The target is a bacterial DUF4365 domain-containing protein.

Target sequence: MAVQLPQRPRAHELEVQSENFFWQNLPAGWICDKPQHDYGVDLRLGLTTDGQITGQQLVVQLKASEIANAADYVVVRLEVTTLALLRQMLEVAILVKYIAAEREAYWLLLKDFTAEPMGGQRTVSVRIPKVNRLSANPWPFIGQHVQAVHFRKLNANRPGHPQQ

Starting minibinder: DFDALIERFRDNFPQVLSLSPETLARIIRFFASRGIAAAQRFRAALDDAADRRAFAGEPTDADDVVLDAIDEELRELRQ

This is the structural model for those sequences.
């Protein structure tokens, strides 16, 4: 006699799958945290170099779906308020979309999404090119950008030199 | 009356998901023929319909593609 047990919702399974795939593709030693308050930030990454914690950070908006309906890109439907928040943050942001049927995720640096939502829209569609495969180890490229941004923040926060 | 027609598309959104990209582009341009605001209301109605489908547990991958096509047409019309 089989006992009827609670079913795990597919949306939850898909979320877990996407997080596991993302973690499996991170460089060894990078720190991945899931914030308690998720206002447009699903994951926060702490970058390491040669095993050293650098203070460099990257914020991630992670989405998932079962299939992709376009050959050359995937689409993220992003709240306009979330886009606005991410654009105002000092941290580098990336959008990542996991496609379960492909067992792959695609990524986009938010700085490369330059379109402005039309007035009155609640959401905006963001295309992520399928050439940007997470499994293709984009982290040296992404890391260089994060490092450059971090360096600019360090200079801005440095105690001022007297101006001559 | 564009509002009544927009409501019909919203209420029959699963059928909209099966439309070709060419047909969808023509519908978007039809709504924009009297100004961009009607096309924006069309997008808003379909965005709400996609949320209702998601709340009901339906996959919305095709919905996202339709809304993306609308966003592309709206960008072109703004230019």
């Amino acid at each position: 006699m089989a006992v009827q047990l609670p079913q795990r919702p597919r949306a939850h399974e898909l979320e877990v799958q996407s997080e596991n795939f993302f973690w499996q593709n991170l460089p060894a030693g990078w720190i991945c945290d899931k914030p308690q308050h998720d206002y447009g930030v699903d994951l926060r990454l702490g970058l390491t170099t040669d095993g050293q914690i650098t203070g460099q950070q990257l914020v991630v908006q992670l989405k998932a779906s079962e299939i992709a309906n376009a050959a050359d890109y995937v689409v993220v439907r992003l709240e306009v308020t979330t886009l606005a928040l991410l654009r105002q943050m000092l941290e580098v942001a990336i959008l990542v979309k996991y496609i379960a049927a492909e067992r792959e995720a695609y990524w986009l640096l938010l700085k490369d999404f330059t379109a402005e939502p039309m007035g009155g829209q609640r959401t905006v569609s963001v295309r992520i090119p399928k050439v940007n495969r997470l499994s293709a180890n984009p982290w040296p490229f992404i890391g260089q950008h994060v490092q450059a941004v971090h360096f600019r923040k360090l200079n801005a926060n440095r105690p001022g030199h007297p101006q001559q | 009356d564009f509002d009544a027609l927009i409501e019909r598309f919203r209420d029959n959104f699963p059928q909209v998901l099966s439309l070709s990209p060419e047909t969808l582009a023509r519908i978007i341009r039809f709504f924009a023929s009297r100004g961009i605001a009607a096309a924006q209301r069309f997008r808003a109605a379909l965005d709400d319909a996609a949320d209702r489908r998601a709340f009901a547990g339906e996959p919305t991958d095709a919905d996202d593609v339709v809304l993306d096509a609308i966003d592309e047409e709206l960008r072109e019309l703004r230019q």

All structures and binding outcomes here are computed, not measured.

Do p.Asp48Asn and p.Asp71Leu together compromise binding relative to the starting design?

Prediction: Yes, severely, and no reliable binding mode emerges. In the starting binder, Asp48 on helix 4 forms a salt bridge with target Arg122, while Asp71 on helix 5 hydrogen-bonds to target Gln121 and Ser125. Asparagine lacks the charge and leucine's side chain cannot hydrogen-bond, so either could be responsible. The starting design remains the current lead.

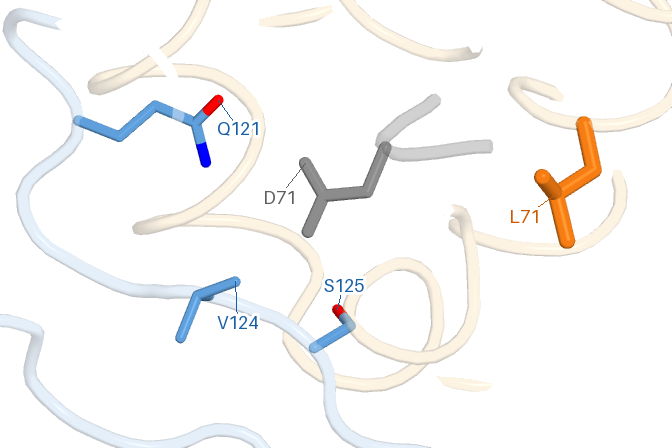
p.Asp71Leu laid onto the earlier pose near target Gln121, Val124 and Ser125, with the old side chain gray, the new one orange and target residues blue. Throughout, dashed lines are the polar contacts of just the one model drawn; only those that persist from model to model count as bonds in the text.

Does the p.Glu72Gln variant still hold onto the target as well as before?

Prediction: Yes, about as well. Glutamine rests against target Arg127 as glutamate did, suggesting that this helix 5 position needs no negative charge. The replacement is not kept.

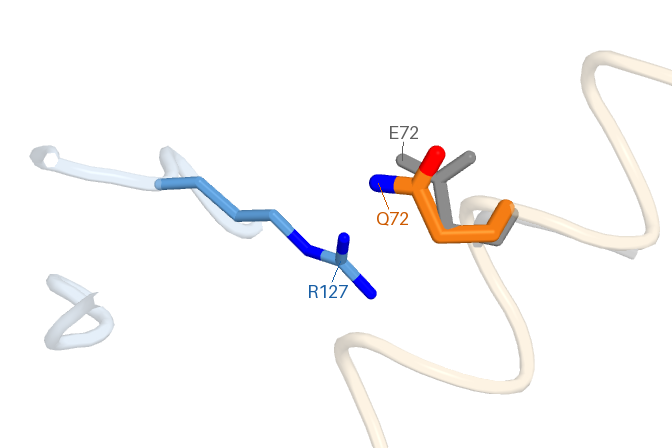
p.Glu72Gln beside target Arg127.

How does p.Asp68Glu with p.Asp71Asn compare with the current lead?

Prediction: It probably underperforms by far, and its placement is uncertain. Binder Asp68, on helix 5, lay against target Val75 and Ser125 and paired with Arg127. Glutamate keeps the charge but may be too long, while asparagine at 71 changes the hydrogen bonding on offer to target Gln121 and Ser125. Neither is tested alone, and both are dropped.

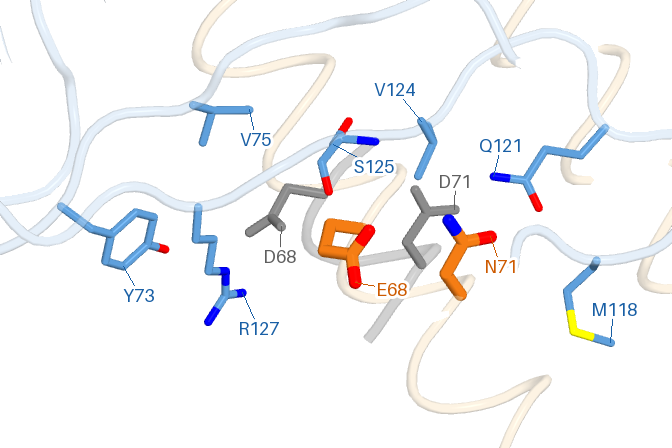
p.Asp68Glu and p.Asp71Asn near target Val75, Gln121, Ser125 and Arg127.

Is binding better after p.Val65Tyr and p.Asp68Ser, or not?

Prediction: Better, yes. On helix 5, Val65 touched only target Asn69; tyrosine also reaches Tyr73 and Val75 and hydrogen-bonds to the Tyr73 backbone. Ser68 stays against target Val75 and trades the Arg127 salt bridge for a hydrogen bond. The ring's broader contact may help, but the credit cannot be divided. This variant becomes the current lead.

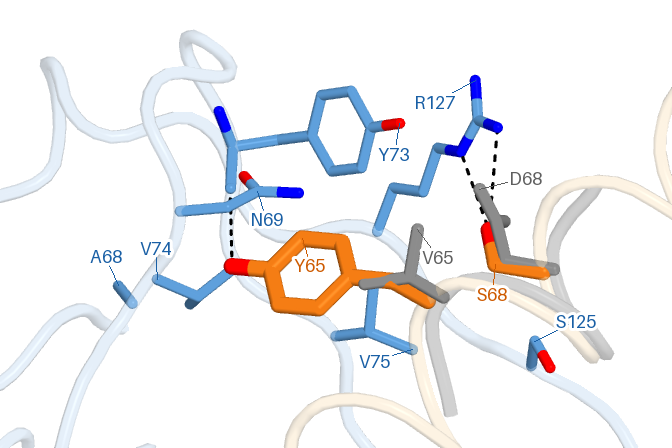
p.Val65Tyr and p.Asp68Ser near target Asn69, Tyr73, Val75 and Arg127.

Should I expect p.Leu67Tyr to boost binding?

Prediction: No, expect a decline. Like leucine, tyrosine at this helix 5 position leans on target Arg77, but binder Asp47 loses its salt bridges to target Arg77 and Arg122. The larger ring may disturb that charged cluster, and leucine stays.

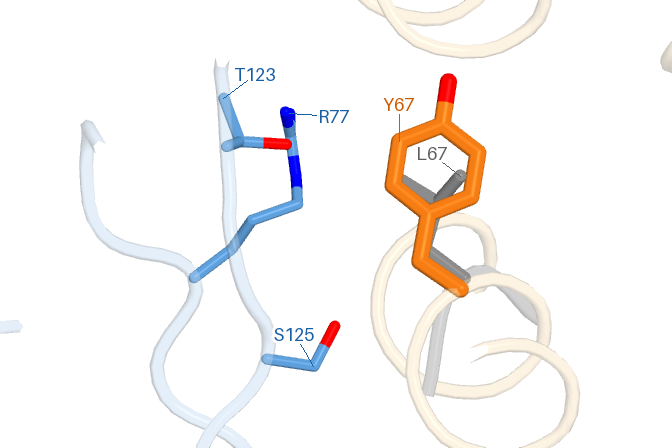
p.Leu67Tyr near target Arg77, Thr123 and Ser125.

Is p.Ser68Glu with p.Glu72Lys a gain, a loss or neutral for binding?

Prediction: A large loss, with no dependable docking. Ser68 sat against target Val75 and bonded to Arg127. Glutamate may crowd that spot, as suspected earlier, while lysine at 72 would bring a positive charge toward the same arginine. The pair is discarded.

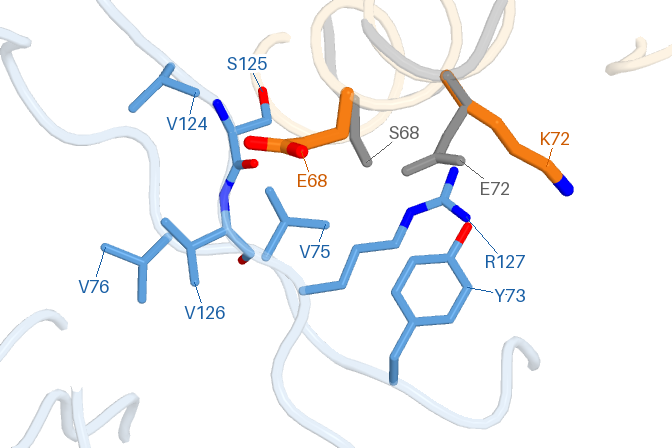
p.Ser68Glu and p.Glu72Lys laid onto the earlier pose near target Val75, Ser125 and Arg127.

Does p.Arg43Ile compromise binding relative to the current lead?

Prediction: Yes, greatly. Arg43 reached from helix 4 to lie along target Gln121 and hydrogen-bond to both the side chain and backbone of Thr123. Isoleucine, short and nonpolar, only grazes Gln121. Losing those bonds probably explains much of the drop, and arginine is retained.

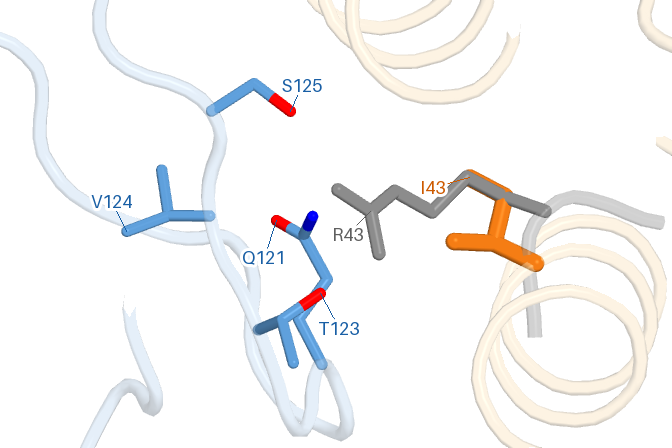
p.Arg43Ile near target Gln121 and Thr123.

With p.Arg43Asp and p.Asp61Asn, does the binder hold on as well as before?

Prediction: No, far less well, and no convincing complex forms. Aspartate lacks the reach and hydrogen-bond donors that Arg43 offered target Thr123. On helix 5, Asp61 touched target Ser65 and bonded to the Glu66 backbone. Losing arginine could suffice, given the previous trial, so the effect of Asn61 is unknown. Neither is kept.

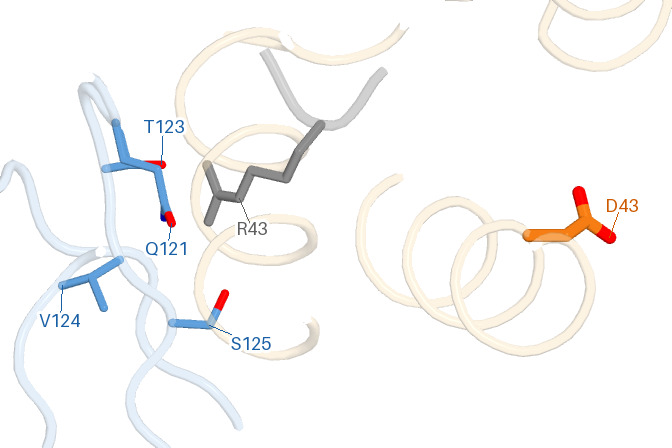
p.Arg43Asp laid onto the earlier pose near target Gln121 and Thr123.

How does p.Asp47Pro with p.Asp51Gln affect this binder?

Prediction: It probably falls far below the current lead, with no trustworthy pose. Both helix 4 aspartates formed salt bridges with target Arg77 and Arg122, and Asp47 also bonded to Thr123. The replacements remove both charges, and proline may bend the helix as well. The aspartates stay.

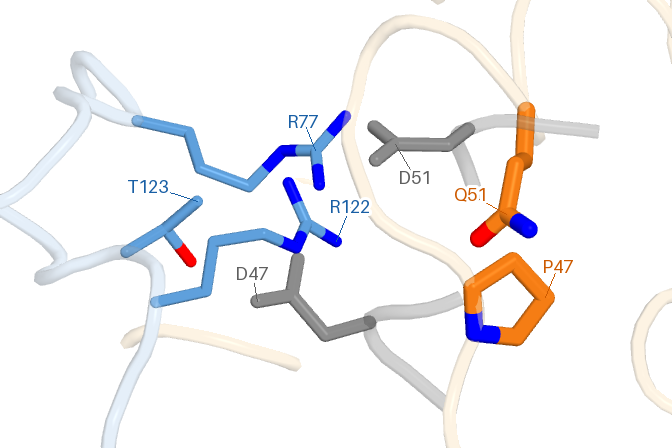
p.Asp47Pro and p.Asp51Gln laid onto the earlier pose near target Arg77, Arg122 and Thr123.

Is binding better after p.Ala39Leu and p.Gln40Glu, or not?

Prediction: Not better, but much worse. On helix 4, position 39 makes no lasting target contact before or after, and Glu40 loses glutamine's faint touch on target Met118 and Gly119. Yet the binder shifts, and its Arg43 lets go of target Gln121 and Thr123. The local contacts do not explain the shift. Both replacements are dropped.

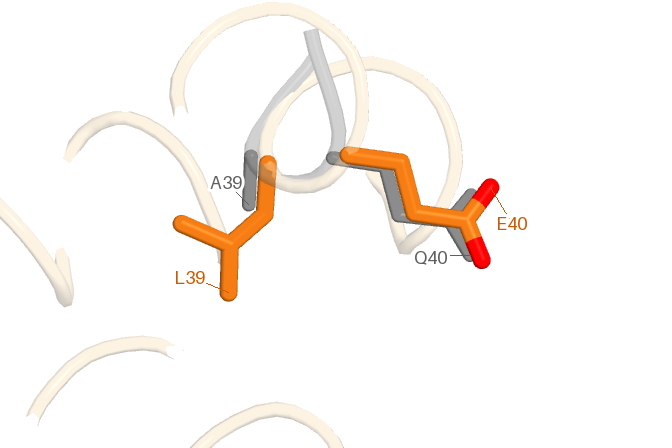
p.Ala39Leu and p.Gln40Glu with the old binder laid onto the new pose and no target residue close enough to draw.

Should I expect p.Ala50Ser to boost binding?

Prediction: Yes, a boost is likely. Alanine on helix 4 only brushed target Arg77, whereas serine hydrogen-bonds to it, and binder Asp64 now packs against that arginine too. The hydroxyl seems to supply another polar partner with little added bulk. This variant becomes the current lead.

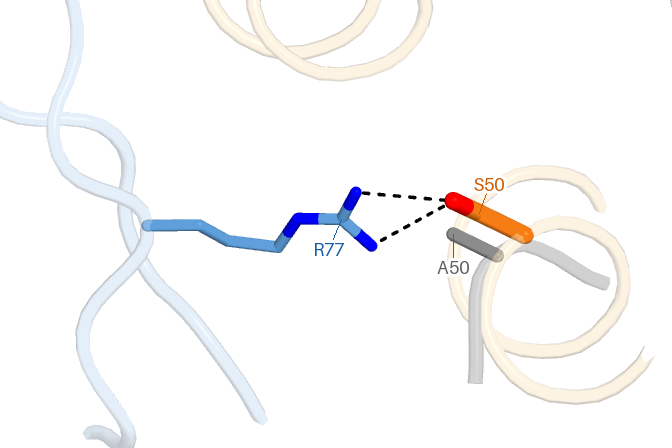
p.Ala50Ser beside target Arg77.

Is p.Phe42Leu with p.Tyr65Gln a gain, a loss or neutral for binding?

Prediction: A loss. Gln65 still meets target Asn69 and Tyr73, hydrogen-bonding to the latter, but gives up tyrosine's contact with Val75. Position 42, on helix 4, has no persistent target contact with either residue, though it could affect the binder's fold. The missing ring at 65 is a plausible but unproven cause, and the current lead stands.

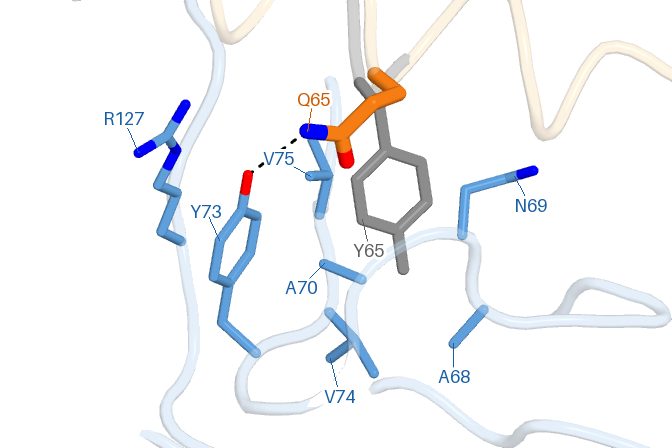
p.Tyr65Gln near target Asn69, Tyr73 and Val75.

Does p.Asp61His compromise binding relative to the current lead?

Prediction: Yes, heavily. Asp61 nestled against target Ser65 and Ile67 and hydrogen-bonded to the backbone of Glu66 and Ile67. Histidine keeps only the Ile67 packing. A compact carboxylate appears to suit this loop's backbone better than a ring, so aspartate stays.

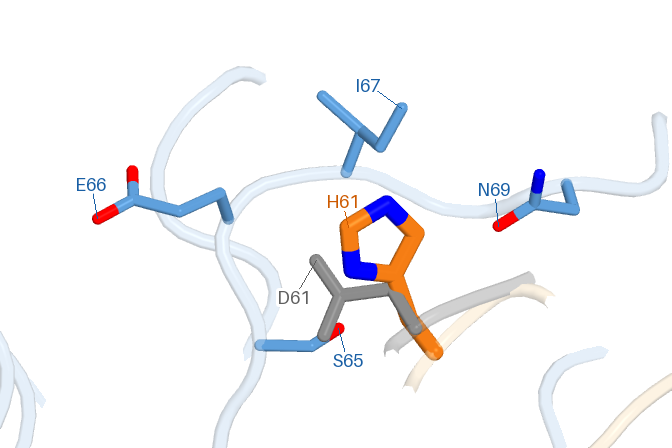
p.Asp61His near target Ser65, Glu66 and Ile67.

Does the p.Glu72Ser variant still hold onto the target as well as before?

Prediction: Yes, roughly as well. Serine scarcely reaches target Arg127, against which glutamate rested. Taken with the glutamine result, this suggests the contact contributes little. The current lead is unchanged.

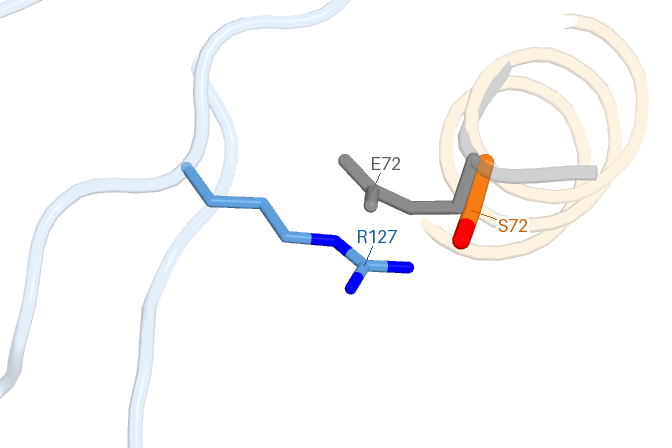
p.Glu72Ser beside target Arg127.

How does p.Ser50Arg with p.Asp71Ala compare with the current lead?

Prediction: It probably does far worse, with no clear bound arrangement. Arginine puts a bulky positive group where Ser50 bonded to target Arg77, and alanine cannot make Asp71's bonds to target Gln121 and Ser125. Every variant lacking Asp71 fares badly, but each carries a second replacement. Neither change is kept.

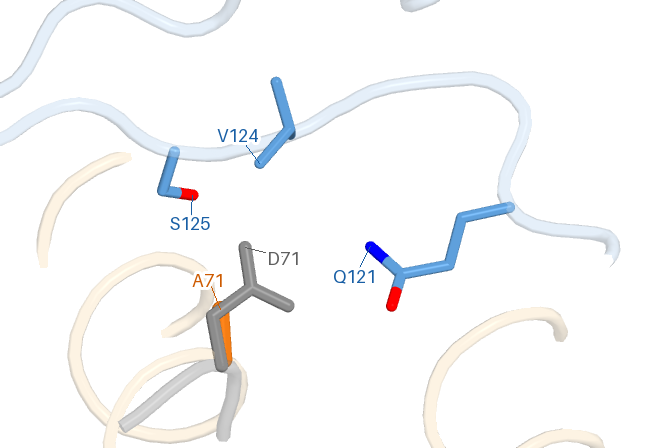
p.Asp71Ala laid onto the earlier pose near target Gln121, Val124 and Ser125.

Is binding better after p.Leu67Ser, or not?

Prediction: No, it is worse. Serine makes only glancing contact with target Arg77 and Ser125, and binder Asp47 again loses both salt bridges. Since a larger and a smaller residue each have this effect, leucine may be well sized to hold Arg77 in place. It stays.

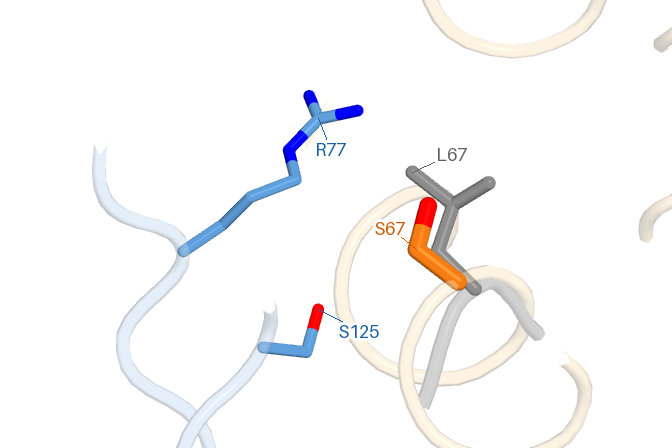
p.Leu67Ser near target Arg77 and Ser125.

The best design overall carries p.Ala50Ser, p.Val65Tyr and p.Asp68Ser. It is predicted to bind far better than the starting design, with a confidently modelled interface.

Final sequence: DFDALIERFRDNFPQVLSLSPETLARIIRFFASRGIAAAQRFRAALDDASDRRAFAGEPTDADDYVLSAIDEELRELRQ

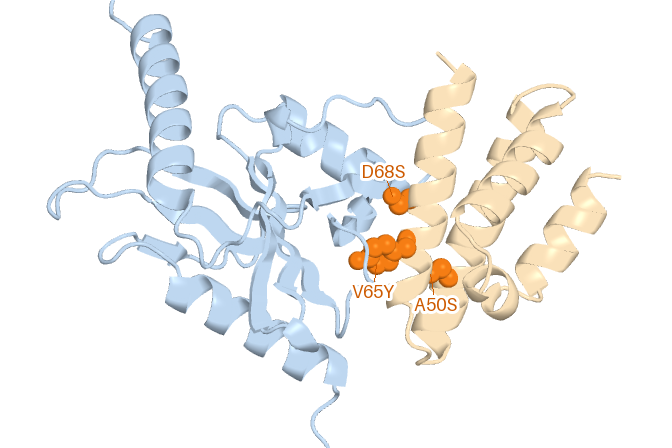
The final complex, with the target pale blue, the binder pale orange and side chains that differ from the start as orange spheres.

Against this target, the predictions favor surrounding its Arg77 and Arg122 with acidic and small polar groups: Asp47, Asp51 and Ser50 from binder helix 4, supported by Asp48 and Asp64, with Leu67 packed against Arg77. They also favor a long hydrogen-bond donor, Arg43, for target Thr123 and a compact acceptor, Asp61, for the backbone of target Glu66 and Ile67.

On evidence from paired replacements only, they favor an aromatic ring at binder position 65 against target Tyr73 and Val75, a small polar residue at 68, and Asp71 facing target Gln121 and Ser125. Position 72 tolerates neutral polar residues. The predictions argue against losing Arg43 or Asp61 and against tyrosine or serine at 67. More tentatively, they discourage glutamate at 68, proline within helix 4 and added positive charge beside the target's arginines.